User: A lone tryptophan sits on a mostly helical face of my target, an Rrf2 family transcriptional regulator from Eubacteriales. What does this site want from a 65-residue minibinder?

Target: MKISTRGRYGLRAMIDLALHEDEGRVTLAGIAARQDLSLNYLESIFSALKRAGFVIGTAGAQGGYSLARPADQISLQSILEALEGDLSVFEEADIGSPIRAFLKQHVWDVIDREVENTLYATTLADMVKRIQLQESSAESSAL

Starting binder: MSSSDLDDDEEAEEAIEEAEEILQRYRRQFQELQSSGGPFDVDELLDLIEEFWEAAQELSDEFDQ

In silico complex, binder last:
Amino acid sequence: MKISTRGRYGLRAMIDLALHEDEGRVTLAGIAARQDLSLNYLESIFSALKRAGFVIGTAGAQGGYSLARPADQISLQSILEALEGDLSVFEEADIGSPIRAFLKQHVWDVIDREVENTLYATTLADMVKRIQLQESSAESSAL
Amino acid sequence: MSSSDLDDDEEAEEAIEEAEEILQRYRRQFQELQSSGGPFDVDELLDLIEEFWEAAQELSDEFDQ
């Protein structure tokens, strides 16, 4: 299973919004330029994010976007669910085999839960902090 | 134990052991990513998750045969 382009671009865009929100108004054109994304595609993504309650948008050419919730309360999982739906390693109706049913319970469901735990534990605030650490590191050890 | 119990039990135990190895590798790599010393960006986290899903899918394919 792979995370879609929509999910990846949505996460990049939300992280960019969270990183720059304190610096002033953040427009989709600004995000698109910094992240090298199509503005039209980004508009589609933010329409979904606004419907899901993650962003507040202001209409008009002078408008911008902001987070609807604090960045430390927005998990990567919640963003991906809004854009992609369910994230599962193995998604299948009843297999009928005893060994497959056992593997589903003891292997696949465990793996799915571990991924969910990771994505729920990681917030936009965590990703912003990682970007800021990277920028500080570039000053002292340029590699 | 049933007439096929040895093969089924060994197969199930092998699958669990392989899954545990996959989970331990993923947890270790995720812990490294969470530290300030790991590579940064969201795409690297997502790539790690996709590698984990690929390993799980390969294990599933092994036992779907």
């Amino acid at each position: 299973m792979k995370i879609s382009t929509r999910g990846r671009y949505g996460l990049r865009a939300m992280i960019d919004l969270a990183l720059h929100e304190d610096e002033g108004r953040v427009t989709l054109a600004g995000i698109a330029a910094r992240q090298d994304l199509s503005l039209n595609y980004l508009e589609s993504i933010f329409s979904a994010l606004k419907r899901a309650g993650f962003v507040i948008g202001t209409a008009g050419a002078q408008g911008g976007y902001s987070l609807a919730r604090p960045a430390d309360q927005i998990s990567l999982q919640s963003i991906l669910e809004a854009l992609e739906g369910d994230l599962s390693v193995f998604e299948e109706a009843d297999i009928g085999s005893p060994i497959r049913a056992f593997l589903k319970q003891h292997v696949w469901d465990v793996i799915d839960r571990e991924v969910e735990n990771t994505l729920y534990a990681t917030t936009l605030a965590d990703m912003v902090k990682r970007i800021q650490l990277q920028e500080s590191s570039a000053e002292s050890s340029a590699l | 134990m049933s007439s096929s119990d040895l093969d089924d039990d060994e197969e199930a135990e092998e699958a669990i052991e392989e899954a545990e190895e996959i989970l331990q590798r993923y947890r270790r790599q995720f812990q490294e990513l969470q530290s300030s010393g790991g590579p940064f960006d969201v795409d690297e986290l997502l790539d790690l998750i996709e590698e984990f899903w690929e390993a799980a899918q390969e294990l599933s394919d092994e036992f779907d045969q």

Model: Every structure and binding effect here is computed, with nothing measured. The binder lays two helices against that face. Each design makes substitutions in the reference, the best binder so far; the residues they touch are the target's.

User: What about Ile16Leu and Leu46Phe? Ile16, in helix 1, touches target Phe102; Leu46, in helix 2, touches Ile3, Arg8 and Leu11.

Model: The modelled interaction gets weaker, so the starting binder remains the reference. Both positions keep their partners and Phe46 adds target Leu80, so the contacts don't explain the loss.

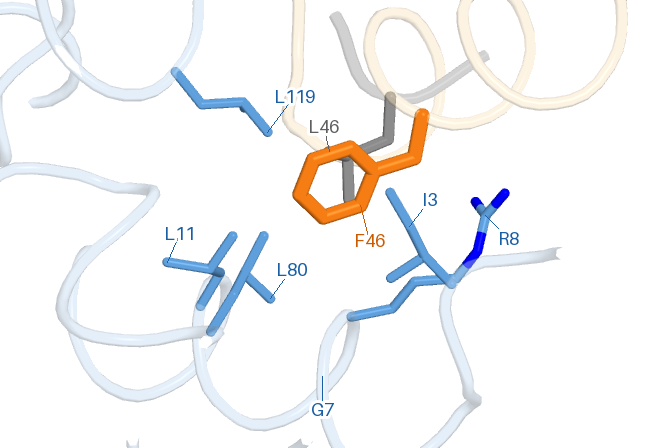
Leu46Phe near target Ile3, Arg8 and Leu11, with the old side chain gray, the new orange and the target blue. These views use one predicted model apiece and draw its polar contacts as dashes; the text follows the consensus of the predictions, so the two can differ.

User: And Trp53Tyr, Ser60Thr and Asp64Thr, in helix 2? Trp53 touches Met1, Ile3, Leu87, Val89 and Val115, Ser60 meets Trp108, and Asp64 forms a salt bridge with Arg100.

Model: These strengthen the modelled interaction and carry forward. Tyr53 lies against Met1, Trp108, Ile111 and Val115 and hydrogen-bonds to Asp112. Thr60 touches Leu103 and hydrogen-bonds to Trp108, while Thr64 rests on Arg100. The new hydrogen bonds may outweigh the lost salt bridge, though no substitution is isolated.

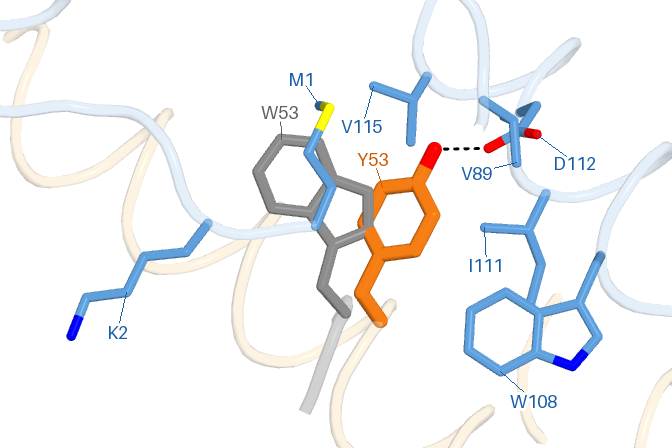
Trp53Tyr among target Met1, Trp108 and Asp112.

User: Suppose Leu46Lys, beside target Ile3, Arg8 and Leu11, comes with Tyr53Trp, replacing Asp112's partner?

Model: The modelled interaction is far weaker, with no reliable placement of the binder. A likely cause is lysine's positive charge among hydrophobic side chains and an arginine, though losing the tyrosine may contribute.

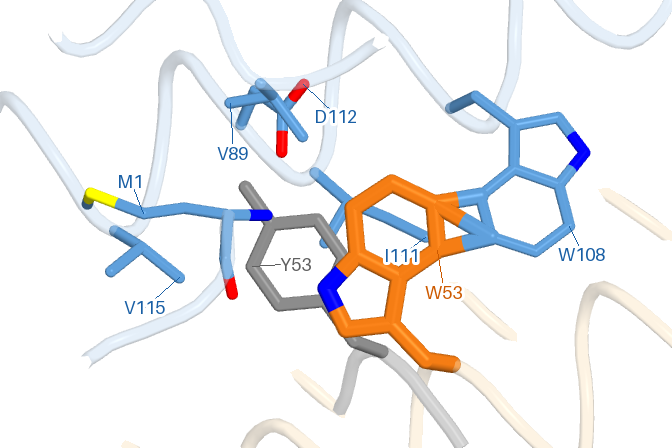
Tyr53Trp with target Met1, Trp108 and Asp112.

User: How about Ala12Glu, Ile16Leu and Gln34Leu, in helix 1? The first two touch Phe102, and Gln34's backbone hydrogen-bonds to Arg130.

Model: A stronger modelled interaction makes this the reference. Those contacts persist, and Leu16 also reaches His106. Leucine's shape may suit that aromatic patch, but the three substitutions share the credit.

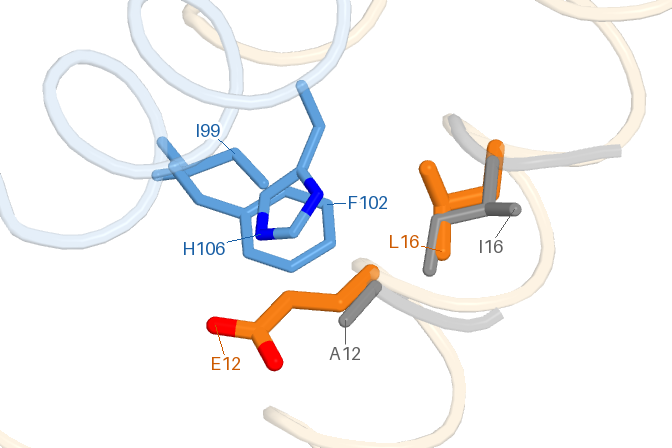
Ile16Leu and Ala12Glu by target Ile99, Phe102 and His106.

User: What do Ala15Ile and Ser36Gly do? Ala15 only grazes Leu103, and Ser36, in the loop, grazes Arg130.

Model: The modelled interaction gets stronger, and both are kept. Ile15 nestles against Ile99, Phe102 and Leu103, plausibly filling hydrophobic space that alanine leaves empty. Gly36's backbone hydrogen-bonds to Arg130, which could also help.

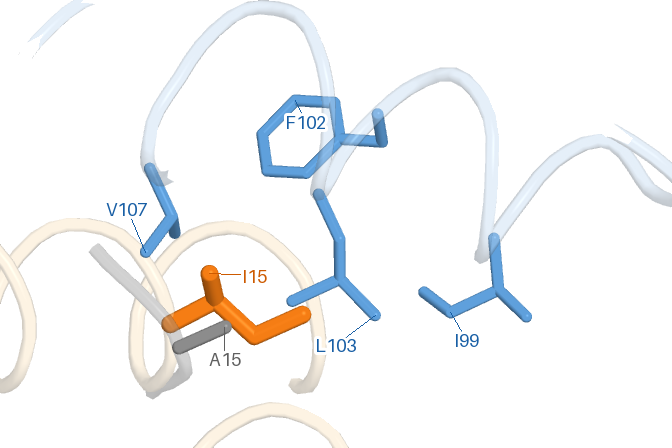
Ala15Ile facing target Ile99, Phe102 and Leu103.

User: And Val42Ile with Tyr53Phe? Val42, in helix 2, touches Leu11 and Ile15; Tyr53 hydrogen-bonds to Asp112.

Model: The modelled interaction is about the same, so the reference stands. Ile42 adds Arg12, while Phe53 keeps the ring's neighbours without the hydrogen bond. That suggests ring packing matters more than the hydroxyl.

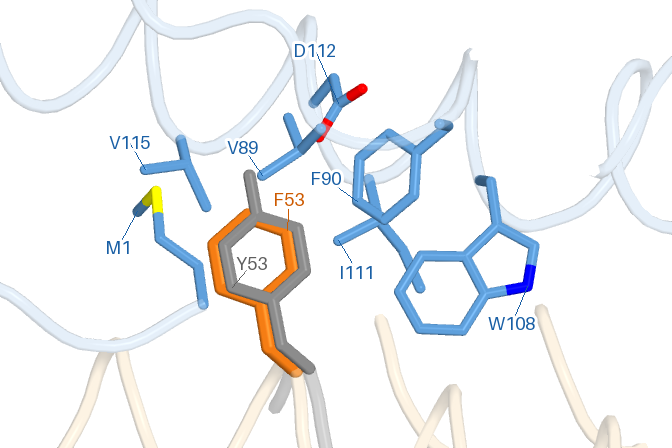
Tyr53Phe beside target Trp108, Ile111 and Asp112.

User: Consider Glu11Tyr, Glu50Gly and Phe52Tyr. Glu11 brushes Ile99; Glu50 touches Lys2, hydrogen-bonds to Ile3's backbone and pairs with Arg8; Phe52 meets Ile111, Glu114 and Val115.

Model: Little changes in the modelled interaction, and none is kept. Tyr11 settles on Ile99, Gly50 has no lasting contact, and Tyr52 loses Glu114. Either the salt bridge is dispensable or another change offsets its loss.

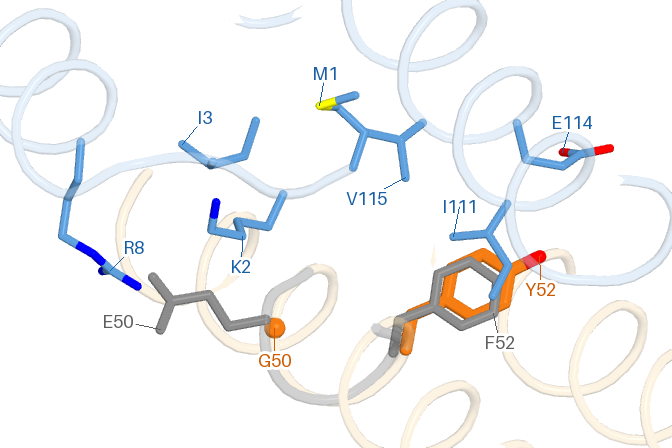
Phe52Tyr and Glu50Gly with target Arg8, Ile111 and Val115.

User: What of Tyr53Trp, Ala56Met and Leu59Ile? Tyr53 and Ala56 both touch Trp108, and Leu59 touches Val107.

Model: They leave the modelled interaction much weaker. Trp53 keeps Met1 and hydrogen-bonds to Val89's backbone, but abandons Trp108, Ile111, Asp112 and Val115. Met56 meets Ile111, and Ile59 loses steady contact. The bulkier side chains may fit poorly against this target helix.

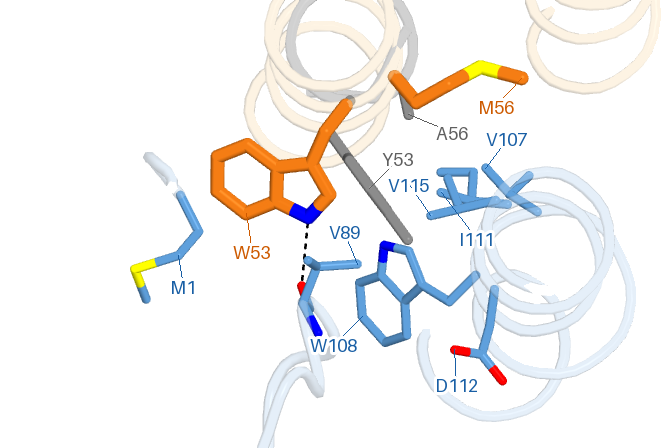
Tyr53Trp and Ala56Met near target Val89, Trp108 and Ile111.

User: And Leu46Phe with Phe52Ala? Leu46 sits on Ile3, Arg8 and Leu11, and Phe52 on Ile111, Glu114 and Val115.

Model: The modelled interaction strengthens, giving a new reference. Phe46 keeps leucine's partners and Ala52 only skims Ile111, while binder Ile22 and Leu23 gain Ile111 and Ala19 gains Val107. Removing the ring at 52 may let helix 1 settle closer. Phe46 also appears in an earlier, weaker design, so its value may depend on context.

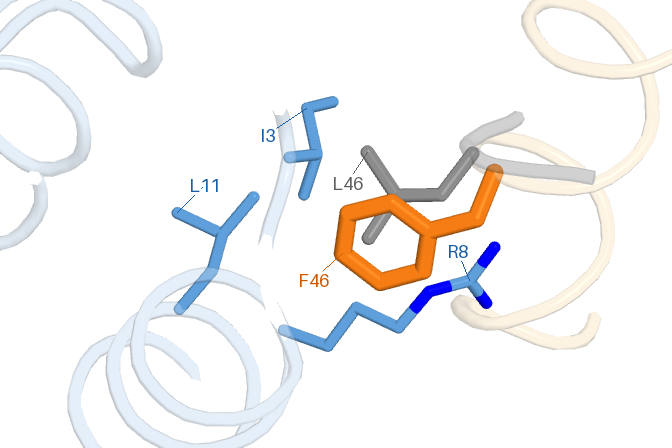
Leu46Phe against target Ile3, Arg8 and Leu11.

User: How do Ala19Thr, Gly38Glu and Val42Ile fare? Ala19 touches Val107, the backbone of loop residue Gly38 bonds to Arg130, and Val42 touches target Ile15.

Model: The modelled interaction holds roughly level, and the reference stays. Thr19 merely brushes His106, Val107 and Val110, and Glu38 trades the hydrogen bond for a faint touch on Gln134. Ile42 adds Arg12, perhaps compensating.

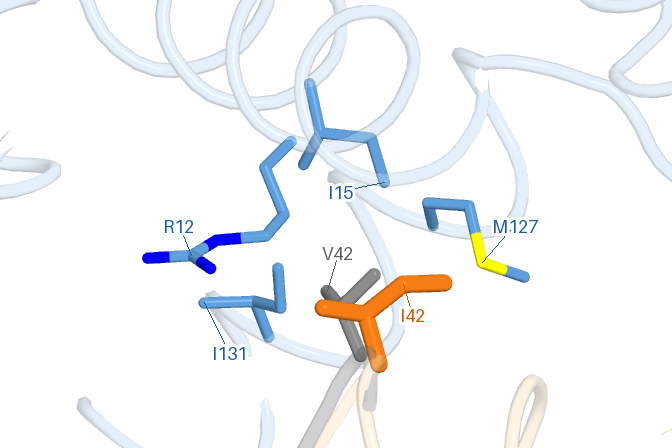
Val42Ile next to target Arg12 and Ile15.

User: What about Glu12Asp, Phe46Leu and Tyr53Pro? Glu12 touches Phe102, Phe46 the Leu11 patch, and Tyr53 the surface around Trp108 and Asp112.

Model: This design's modelled interaction is weaker. Asp12 and Leu46 keep those partners, but Pro53 hardly reaches Met1, Trp108 and Ile111. Proline is the likeliest cause, since it removes the aromatic ring and tends to disrupt helices.

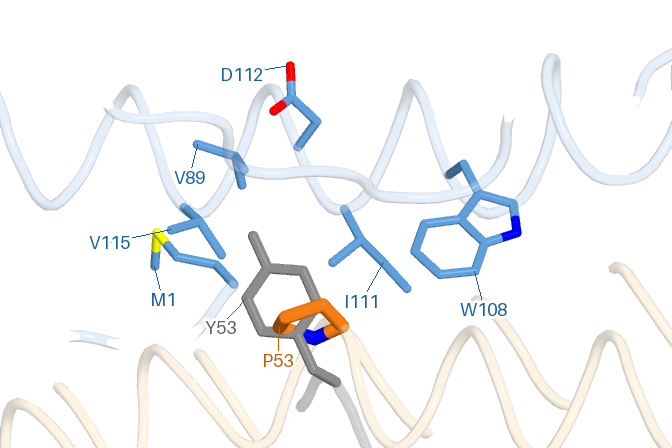
Tyr53Pro opposite target Met1, Trp108 and Ile111.

User: And Leu16Tyr with Asp43Ala? Leu16 lies on Phe102 and His106; Asp43, in helix 2, now only grazes Arg12.

Model: There is no clear shift in the modelled interaction, so neither carries forward. Tyr16 keeps the same partners, and Ala43 has no steady one. Position 16 apparently has room for a ring.

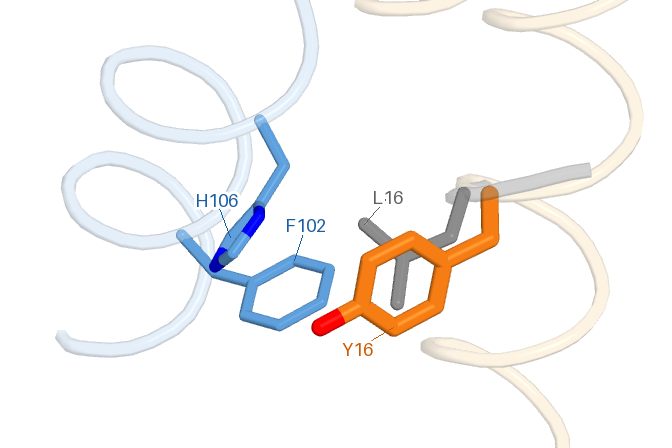
Leu16Tyr alongside target Phe102 and His106.

User: Take Pro39Glu, Glu50Asp and Leu59Ile. Pro39, in the loop, skims Arg130 and Gln134, Glu50 pairs with Arg8, and Leu59 touches Val107.

Model: The modelled interaction stays much as it is, and the reference holds. Each replacement preserves those contacts, including the salt bridge, which probably explains the tolerance.

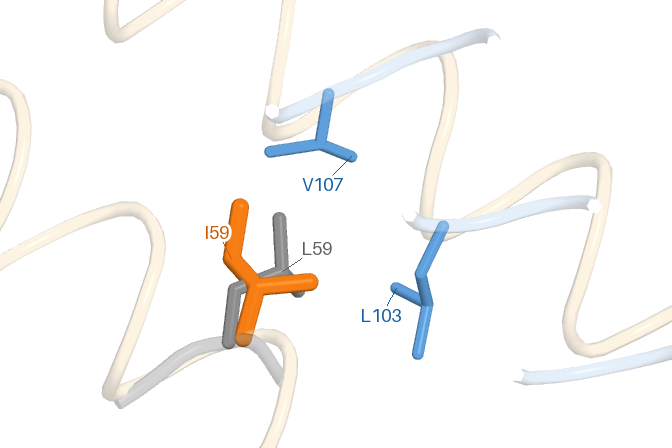
Leu59Ile near target Leu103 and Val107.

User: What happens with Ser2Asp and Ala19Thr? Ser2, near the binder's tip, has no lasting contact; Ala19 touches Val107.

Model: Neither is kept, as the modelled interaction is essentially unchanged. Asp2 remains free and Thr19 shifts to Val110, seemingly exchanging one small hydrophobic contact for another.

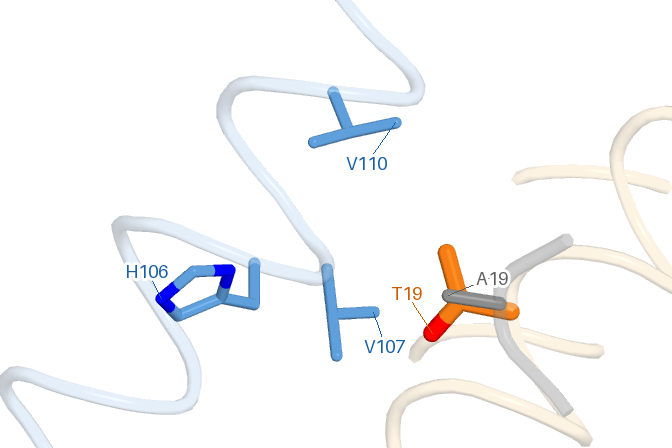
Ala19Thr by target His106, Val107 and Val110.

User: And Pro39Glu paired with Val42Ile? Pro39 brushes Arg130 and Gln134, while Val42 meets target Ile15.

Model: The modelled interaction is comparable, leaving the reference in place. Glu39 stays peripheral, and Ile42 again adds Arg12 without evident benefit.

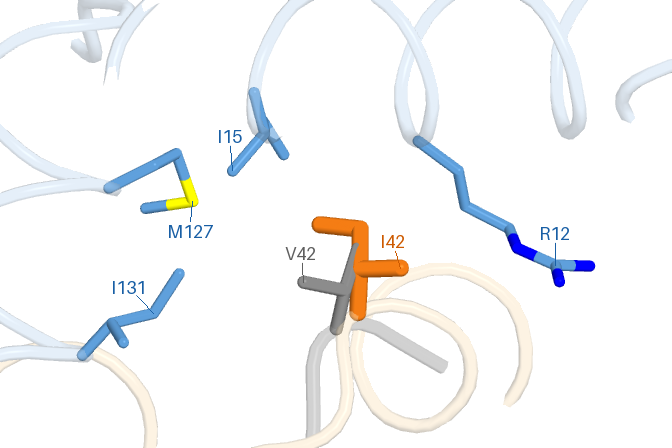
Val42Ile with target Arg12, Ile15 and Met127.

User: How about Phe40Ser, Phe46Asp and Tyr53Arg? Loop residue Phe40 covers Met127, Arg130 and Ile131, its backbone bonding to Gln134. Phe46 occupies the Leu11 patch and Tyr53 the Trp108 patch.

Model: Together they weaken the modelled interaction. Ser40 makes only glancing contacts, Asp46 retains just Arg8, and Arg53 touches Met1, Lys2 and Trp108. Replacing rings with polar groups probably sacrifices hydrophobic packing, though the effects can't be separated.

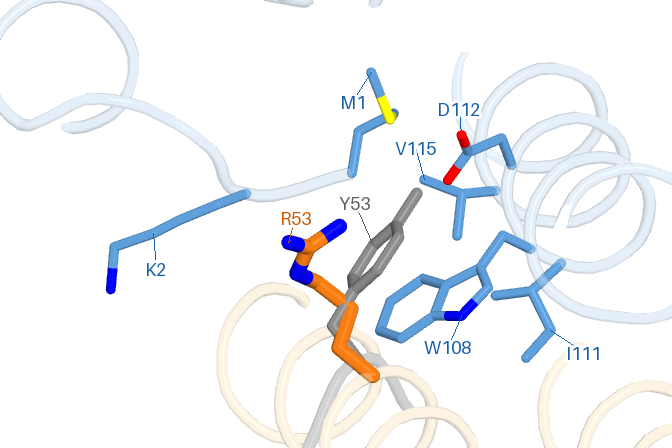
Tyr53Arg among target Met1, Lys2 and Trp108.

User: What of Phe40His, Glu50Arg and Ala56Glu? Phe40 covers the Met127 patch, Glu50 pairs with Arg8, and Ala56 touches Trp108.

Model: The modelled interaction gets far weaker, and no dependable arrangement emerges to show contacts. Arg50 might repel target Arg8, while His40 and Glu56 bring polarity to largely hydrophobic surfaces.

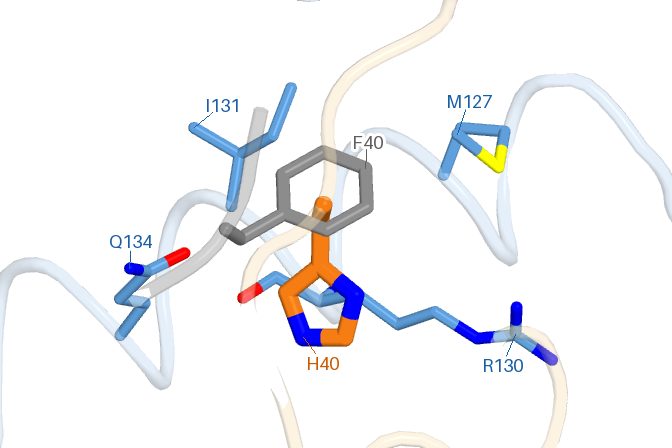
Phe40His beside target Met127, Arg130 and Ile131.

User: And Glu12Arg, Phe46Tyr and Ala56Leu? Glu12 meets Phe102; Phe46 meets Ile3, Arg8 and Leu11; Ala56 meets Trp108.

Model: The result is a weaker modelled interaction. Arg12 of the binder keeps Phe102, Tyr46 exchanges Leu11 for Gly7 and hydrogen-bonds to Arg8's backbone, and Leu56 adds Val107 and Ile111. Binder Ala19 and Ile22 lose those same partners, so leucine may crowd out helix 1; the hydroxyl at 46 could also be costly.

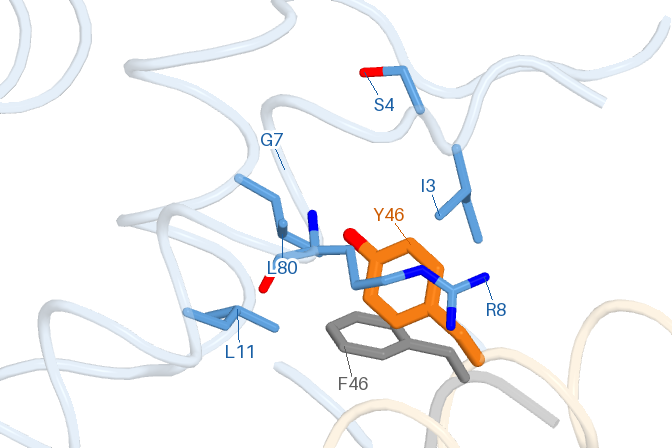
Phe46Tyr near target Gly7, Arg8 and Leu11.

User: Which design is best overall?

Model: The reference carrying Ala12Glu, Ala15Ile, Ile16Leu, Gln34Leu, Ser36Gly, Leu46Phe, Phe52Ala, Trp53Tyr, Ser60Thr and Asp64Thr. Its modelled interaction is far stronger than the starting binder's, and its interface is confidently predicted.

Final binder: MSSSDLDDDEEEEEILEEAEEILQRYRRQFQELLSGGGPFDVDELFDLIEEAYEAAQELTDEFTQ

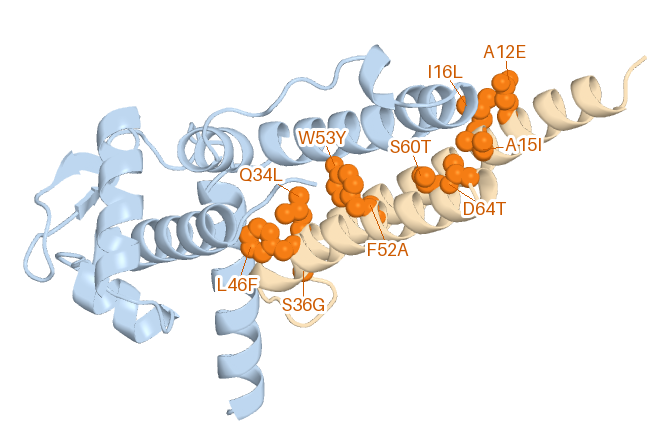
The whole final complex, with the target pale blue, the binder pale orange and substituted side chains as orange spheres.

User: So what does this target want?

Model: The predictions favor broad hydrophobic packing, though grouped substitutions leave individual roles uncertain. On helix 2, that means tyrosine or phenylalanine at 53 beside target Trp108, phenylalanine or leucine at 46 against Leu11, alanines at 52 and 56, and a hydrogen-bonding threonine at 60. On helix 1, they favor isoleucine at 15 and leucine or tyrosine at 16 against target Phe102, and in the loop, phenylalanine at 40 over Met127. Binder Leu23, Tyr26, Phe30 and Ile49 also line the interface, and Arg27 pairs with target Glu114, but these go untested.

The predictions disfavor designs with charge at 46, polar residues at 40, larger side chains at 56, or tryptophan, proline or arginine at 53.